# Antibody variants against a toxin-activating lysine-acyltransferase

The target, a toxin-activating lysine-acyltransferase from Chitinibacteraceae: MLQIKFEPDSFEEGISRQVGFAAKIMSENKKYMQFQFAAIPQWIRMPVLHEQCKFFFDGGGDPVGFVTWAMVSEKTLATILRDKDYILHASEWNDGEIIWIMDLCVNRNHFKPVFQYLKTFDFGGRDIYSAKRKIDGSFIRMKKWR

The starting antibody Fv, with heavy and light chains each numbered sequentially: VH: EVKLEESGGGLVQPGGSMKLSCAASGFGIKGLSIDWVRQSPEKGLEWVAEIQSKSENYAIHYAESVKGRFTVSRDDSKSSVYLQMNSLRAEDTGIYYCSGLLLGYWGQGTLVTVSA VL: QVVLTQSPGIMSASPGEKVTITCSASSSVKEVYWFQQKPGTSPKLWIYSTNKLVSGVPARFRGSGSGTSYSLTISRMEAEDAATYYCQQDTKTSKTFGGGTKLEIK

The predicted pose of the binder on its target:
């Protein structure tokens, strides 16, 4: 029997709201709008579940950017560095203490202030890395943030 | 830029001691395992020792050829690893690299010569 | 302790020639790694988990094998492939390198 009901906000609704923010931001970005829908469970839902994400809003309350990261072990980091197309297993999103920035998707008008915020954000004294990429998006090497 | 840099090599007599240092710059070693690997014309590359990260309880392993004579240690706050070498023998002669073998980072090596 | 024996110790190949380097283990191992080293430089991880190329390694390289028998193959030799290649195995408590294969261009 189909049930149609309205319920109070729940943990899963909070997760879905954040995923919705990410999807909206991605749909407004030329690179990210071309991602397959499978990117949502693989790249967005996992870090949202682990609270390994930040969302940025403009003065009107509209979502304009997000960043996601994994907290990885040395073995997981090695795999990421060796295979530029590697898709993290669910258990690898938080299997260590090394911060690997996964995605930074920001509206063009807000890129500078978001980037400046992230340079000063405290990740609890952990080492922070991301991919250094060519203009065409291809991987070059690991880059340390600070 | 990510860099590993070895130092402390030189000439030493058989039975002598020497301490090698490995300093990382451009990255921290806190979450990483670091290995010592040596190289000679006769044997090529030879793994010497490993010191693992905190998440692996700082486990230490040695090659049988150096066990009891060499001691590896680390200081994560200085992003450094050390190799204390005692009771040195002629067969210990070679270029000593520190390496993050899993991540593929290697230093340029420091030469150790054990000769009477 | 596992001993890795590489063959041949030295070889030469002309451009375009197929090259095969072997690595034989004294007992069964789960997988091997391959390192490339050029004169005056440190080794580089080239192939991991037996048959997976590190990103950026030319597609002409191939790793294969299982148990005690492993190989690195170059489908068409290029001058830049001249180097020494080492196989390596990794157990929980020890690591072993092969003796190396020096590959020269004719």
């Amino acid at each position: 029997m189909l049930q149609i009901k309205f319920e109070p906000d729940s943990f899963e609704e909070g997760i879905s709201r954040q995923v919705g923010f990410a999807a909206k931001i991605m749909s407004e970005n030329k690179k990210y709008m071309q991602f397959q829908f499978a990117a949502i469970p693989q790249w967005i839902r996992m870090p949202v579940l682990h609270e390994q994400c930040k969302f940025f809003f403009d003065g009107g309350g509209d979502p304009v950017g997000f960043v996601t990261w994994a907290m990885v072990s040395e073995k997981t980091l090695a795999t990421i560095l060796r295979d530029k197309d590697y898709i993290l297993h669910a258990s690898e999103w938080n299997d260590g203490e090394i911060i690997w920035i996964m995605d930074l998707c920001v509206n063009r008008n807000h890129f500078k202030p978001v980037f400046q915020y992230l340079k000063t954000f405290d990740f609890g004294g952990r080492d922070i890395y991301s991919a250094k990429r060519k203009i065409d998006g291809s991987f070059i090497r690991m880059k340390k943030w600070r | 830029e990510v860099k590993l840099e070895e130092s402390g090599g030189g000439l030493v007599q058989p039975g002598g001691s020497m301490k090698l240092s490995c300093a990382a710059s451009g990255f921290g070693i806190k979450g990483l395992s670091i290995d010592w690997v040596r190289q000679s014309p006769e044997k090529g590359l030879e793994w010497v020792a490993e010191i693992q990260s905190k998440s692996e309880n700082y486990a230490i392993h040695y090659a049988e050829s150096v066990k009891g004579r060499f001691t590896v240690s680390r200081d994560d706050s200085k992003s450094s690893v050390y190799l204390q070498m005692n009771s040195l023998r002629a067969e210990d002669t070679g270029i000593y690299y520190c390496s993050g073998l899993l991540l593929g980072y290697w230093g340029q090596g420091t030469l150790v010569t054990v000769s009477a | 302790q596992v001993v890795l024996t590489q063959s041949p110790g030295i070889m030469s190949a002309s451009p375009g020639e197929k090259v095969t380097i072997t690595c034989s283990a004294s007992s069964s191992v789960k997988e091997v790694y391959w390192f490339q080293q050029k004169p005056g430089t440190s080794p580089k991880l080239w192939i991991y988990s037996t048959n997976k190329l590190v990103s950026g390694v030319p597609a002409r390289f191939r790793g294969s094998g299982s148990g005690t028998s492993y190989s690195l193959t170059i489908s068409r030799m290029e001058a830049e492939d001249a180097a020494t290649y080492y196989c390596q195995q990794d157990t929980k408590t020890s690591k072993t390198f092969g003796g190396g294969t020096k590959l020269e261009i004719k």

Every structure and binding effect described here is predicted by computer, not measured.

## Heavy CDR-H1 and light CDR-L2

Heavy Phe27 rests against target Tyr129. What does p.Phe27Asn do?

Result: It is predicted to diminish binding sharply. No reliable pose emerges, but a small polar amide is probably a poor substitute for a hydrophobic surface beside Tyr129.

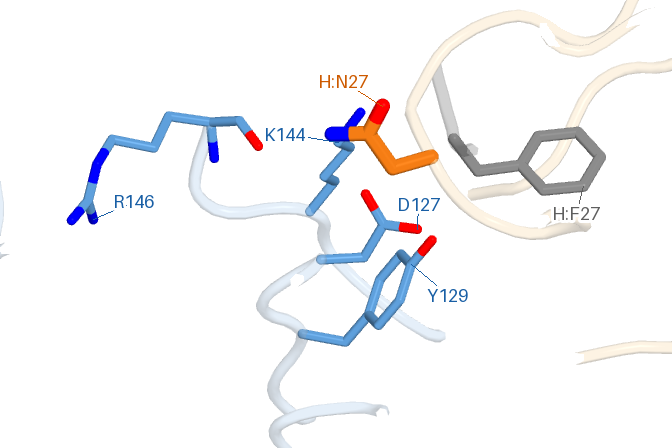
Heavy p.Phe27Asn laid onto the earlier pose near target Tyr129 and Lys144, with the old side chain gray, the new one orange and target residues blue. In every panel, a dashed line is a polar contact in that particular model; the description keeps to bonds found in a majority of the models.

Heavy Lys30 only grazes target Gly125 and Asp127. How does p.Lys30Ser fare?

Result: It comes out far behind in the prediction, with an uncertain pose. Attraction to Asp127 may matter, but such faint contacts do not explain the loss.

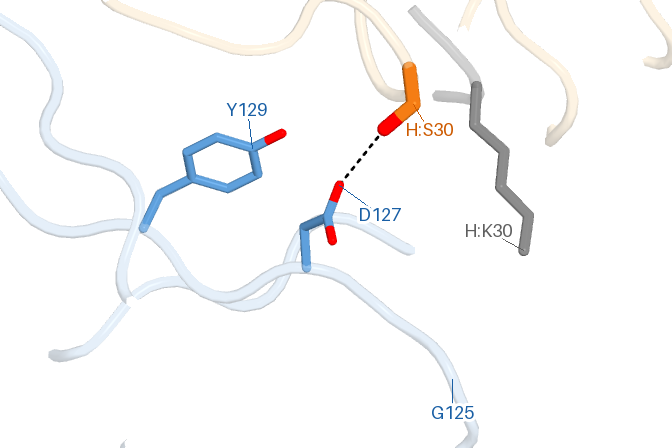
Heavy p.Lys30Ser with target Gly125, Asp127 and Tyr129.

Light Ser55 hydrogen-bonds to the backbone of target Arg82 and Lys84 and lies against Lys84. What about p.Ser55Arg?

Result: The predicted effect is negative, and the pose is unreliable. A long, positive side chain probably fits badly beside two basic residues.

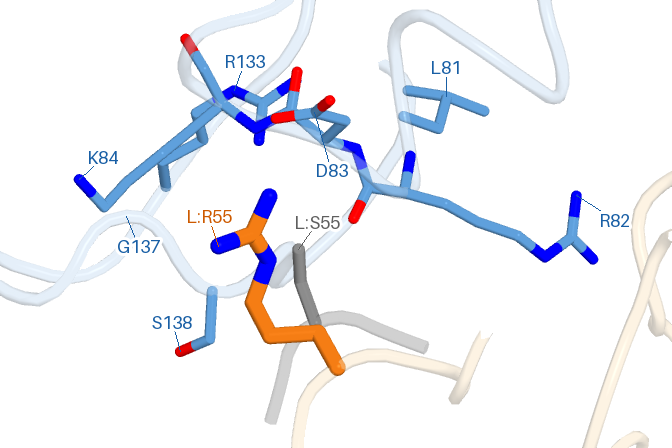
Light p.Ser55Arg with target Arg82, Asp83 and Lys84.

Heavy Leu32 sits against Glu74 on a target helix. Does p.Leu32Ile make a difference?

Result: It is predicted to boost binding, making this the best design so far. Ile32 still touches Glu74, so the contacts do not reveal why; earlier branching may steady the loop.

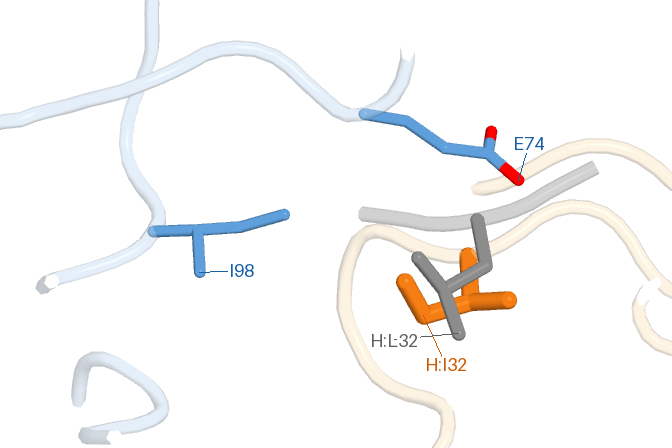
Heavy p.Leu32Ile with target Glu74 and Ile98.

Heavy Gly31 brushes target Glu74 and Ile98. What happens with p.Gly31Tyr?

Result: The prediction is about level, and glycine stays. Tyr31 meets target Glu97 and Ile98, and heavy Leu102 reaches Lys75. However, heavy Leu103 leaves Leu81 and light Ser55 stops packing against Lys84, perhaps cancelling the gains.

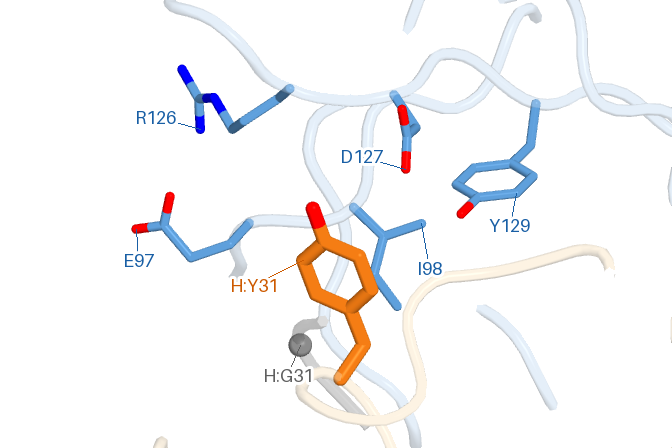
Heavy p.Gly31Tyr with target Glu97, Ile98 and Asp127.

Light Val54 makes only glancing contact with target Arg82. What follows from p.Val54Asp?

Result: The variant comes out behind in the prediction. Asp54 forms a salt bridge with Arg82, and a few other contacts appear. But light Leu45 leaves Arg82, heavy Leu103 leaves Leu81, and heavy Ser33 loses a hydrogen bond to Glu74. The charge pair apparently cannot repay that disruption.

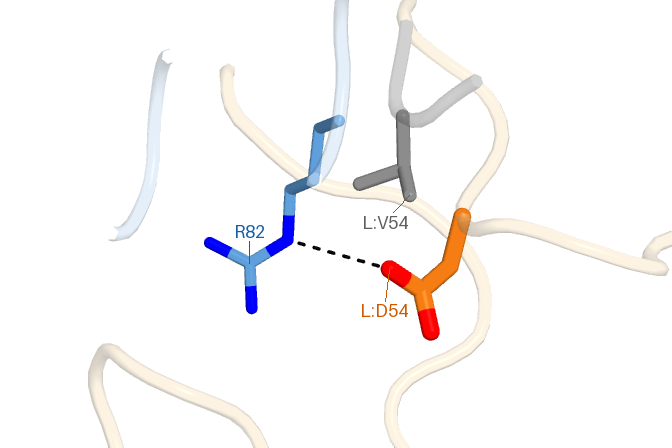
Light p.Val54Asp with target Arg82.

Heavy Gly31 still scarcely reaches target Glu74 and Ile98. How does p.Gly31Ser compare?

Result: The predicted effect is positive, and Ser31 joins Ile32 in the best design so far. It settles against Ile98, while heavy Lys30 gains contact with target Arg126 and Asp127. A small side chain seems to fill the gap without displacing other contacts.

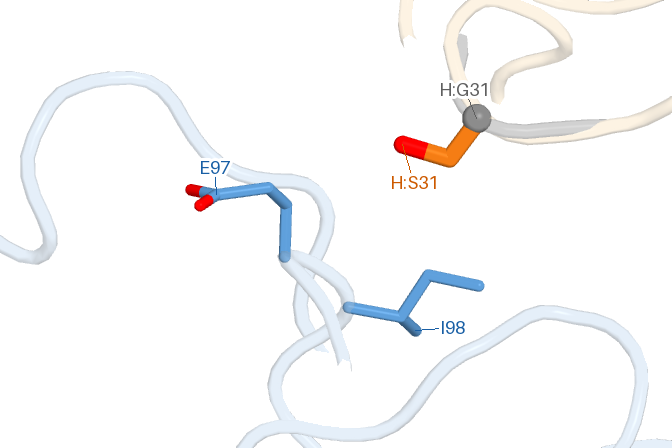
Heavy p.Gly31Ser with target Glu97 and Ile98.

## Heavy CDR-H3 and the target helix

Heavy Leu103 lies across target Glu74, Leu77, Ala78 and Leu81. What does p.Leu103Asp bring?

Result: It is predicted to diminish binding greatly, and no dependable pose is found. Burying a carboxylate against a mostly nonpolar helix face, beside acidic Glu74, is probably costly.

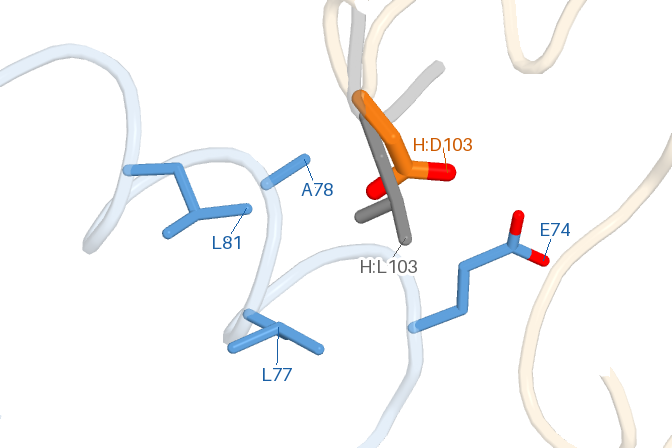
Heavy p.Leu103Asp laid onto the earlier pose, with target Glu74, Leu77, Ala78 and Leu81.

Heavy Tyr105 touches target Leu81 and Met142. Where does p.Tyr105Met land?

Result: Predicted binding is essentially unchanged, so tyrosine stays. Met105 keeps only the Met142 contact, and heavy Lys30 leaves target Arg126. Hydrophobic contact may matter more here than the ring itself.

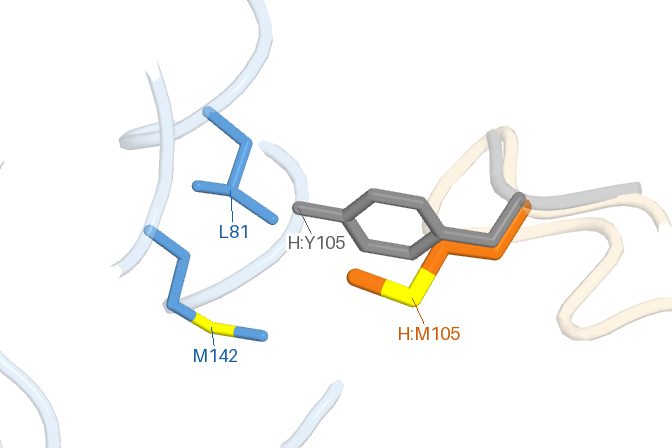
Heavy p.Tyr105Met with target Leu81 and Met142.

Heavy Gly104 has no lasting contact with the target. What comes of p.Gly104Phe?

Result: It comes out ahead in the prediction and becomes the best design so far. Phe104 lies against target Leu81 and Arg82. The loop's contacts shift: heavy Leu101 reaches Leu77, while Leu103 gives up Glu74, Leu77 and Ala78. The ring likely helps by covering both the leucine and the arginine's long side chain.

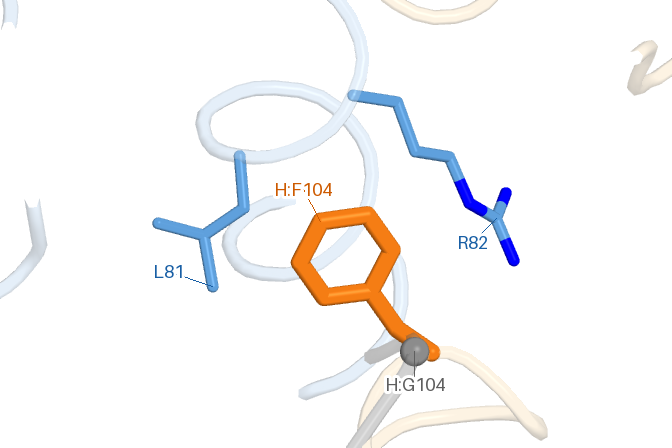
Heavy p.Gly104Phe with target Leu81 and Arg82.

## Heavy CDR-H1 and the target strands

Heavy Phe27 still leans on target Tyr129. What is the effect of p.Phe27Gln?

Result: The predicted effect is negative. Gln27 touches target Lys144 instead, and heavy Leu102 leaves Ala78. New hydrogen bonds, from heavy Glu1 to Met142 and heavy Ser31 to Asp127, apparently do not make up for lost hydrophobic packing.

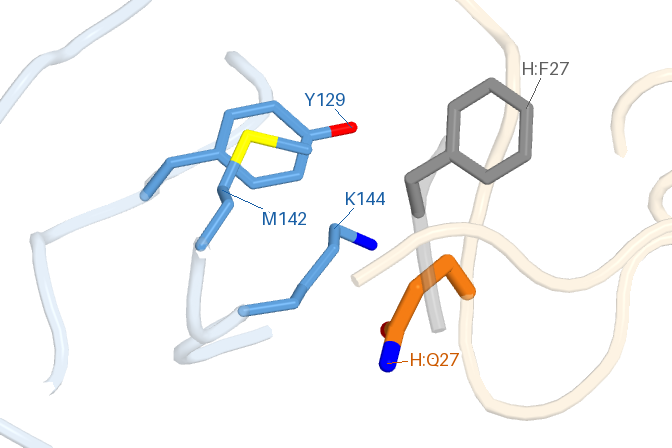
Heavy p.Phe27Gln with target Tyr129, Met142 and Lys144.

And p.Phe27Arg, replacing the same heavy-chain ring beside target Tyr129?

Result: It is predicted to diminish binding. Arg27 lies against target Lys144 and hydrogen-bonds to its backbone. Heavy Glu1 and Ser31 gain the same bonds as with glutamine, but heavy Gly28 loses its backbone bond to Tyr129. Again, leaving Tyr129 seems costly.

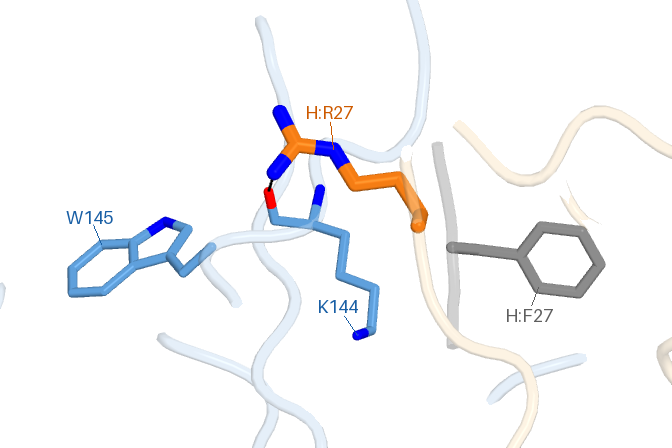
Heavy p.Phe27Arg, with the old binder laid onto the new pose, near target Lys144 and Trp145.

What if heavy Phe27, with its Tyr129 contact, is changed by p.Phe27Ile?

Result: The variant comes out ahead in the prediction and is now the best design so far. Ile27 touches both target Tyr129 and Met142. Heavy Ser31 gains a hydrogen bond to Asp127, though heavy Leu102 leaves Ala78. Taken together, the replacements here suggest a site that needs hydrophobicity but not an aromatic ring.

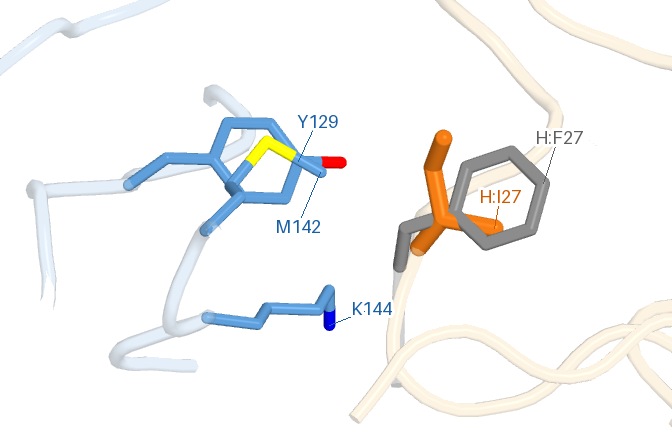
Heavy p.Phe27Ile with target Tyr129, Met142 and Lys144.

Heavy Gly28 hydrogen-bonds through its backbone to target Tyr129. How does p.Gly28Phe perform?

Result: The predicted effect is negative. Phe28 spreads over target Tyr129, Met142, Lys143 and Lys144, and heavy Val2 and Gly26 gain backbone bonds. Yet the bond from position 28 disappears, along with three heavy-chain contacts: Ile27 with Tyr129, Ser31's bond to Asp127, and Tyr105 with Leu81. The bulk probably pushes the loop out of place.

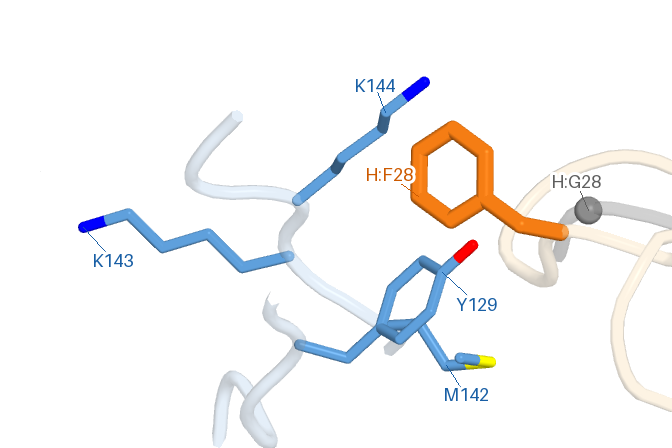
Heavy p.Gly28Phe, with the old binder laid onto the new pose, near target Tyr129, Met142, Lys143 and Lys144.

Heavy Ser31 touches target Ile98 and hydrogen-bonds to Asp127. What does p.Ser31Lys do?

Result: It falls far behind in the prediction, so serine stays. Lys31 keeps Ile98 and gains a salt bridge and hydrogen bond with target Glu97. But it loses the Asp127 bond and sits near positive Arg126. Since uncharged tyrosine was tolerated earlier, charge is a likelier cause than size alone.

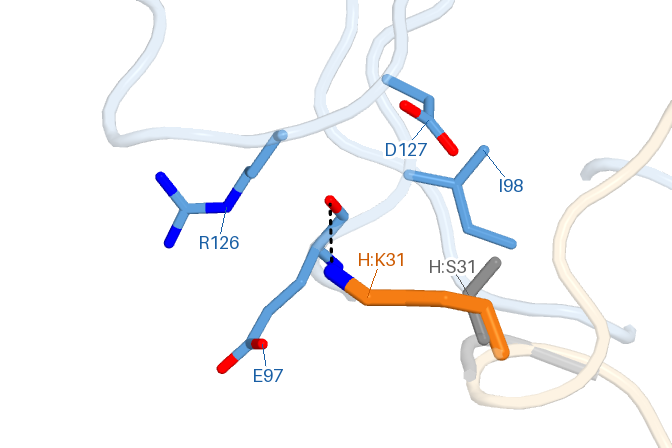
Heavy p.Ser31Lys with target Glu97, Ile98, Arg126 and Asp127.

## What the target asks of a binder

The best design overall carries heavy p.Phe27Ile, p.Gly31Ser, p.Leu32Ile and p.Gly104Phe. It comes out far ahead of the start in the prediction, with a confidently modelled interface.

Its sequence: VH: EVKLEESGGGLVQPGGSMKLSCAASGIGIKSISIDWVRQSPEKGLEWVAEIQSKSENYAIHYAESVKGRFTVSRDDSKSSVYLQMNSLRAEDTGIYYCSGLLLFYWGQGTLVTVSA VL: QVVLTQSPGIMSASPGEKVTITCSASSSVKEVYWFQQKPGTSPKLWIYSTNKLVSGVPARFRGSGSGTSYSLTISRMEAEDAATYYCQQDTKTSKTFGGGTKLEIK

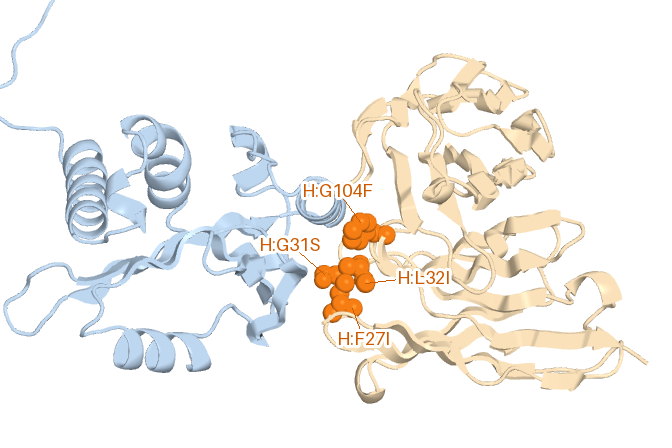
The whole final complex, with the target pale blue, the binder pale orange and the replaced side chains as orange spheres.

Along the target helix from Glu74 to Arg82, the predictions favor hydrophobic cover, supplied by heavy Ile32, Leu101, Leu102, Phe104 and Tyr105. Heavy Ser33 adds hydrogen bonds to Glu74. Light Leu45 and Tyr48 rest against Arg82, while light Ser55 bonds to the backbone of Arg82 and Lys84.

At target Tyr129 and Met142, they favor a branched hydrophobic residue at heavy 27, followed by glycine. Near target Ile98 and Asp127, they favor a small hydrogen-bonding residue at heavy 31, with heavy Lys30 retained.

They disfavor polar side chains at heavy 27, bulk at heavy 28, negative charge at heavy 103 or light 54, and positive charge at heavy 31 or light 55. Both replacements that form a new salt bridge lose ground in the prediction, so an added contact should be weighed against what it displaces.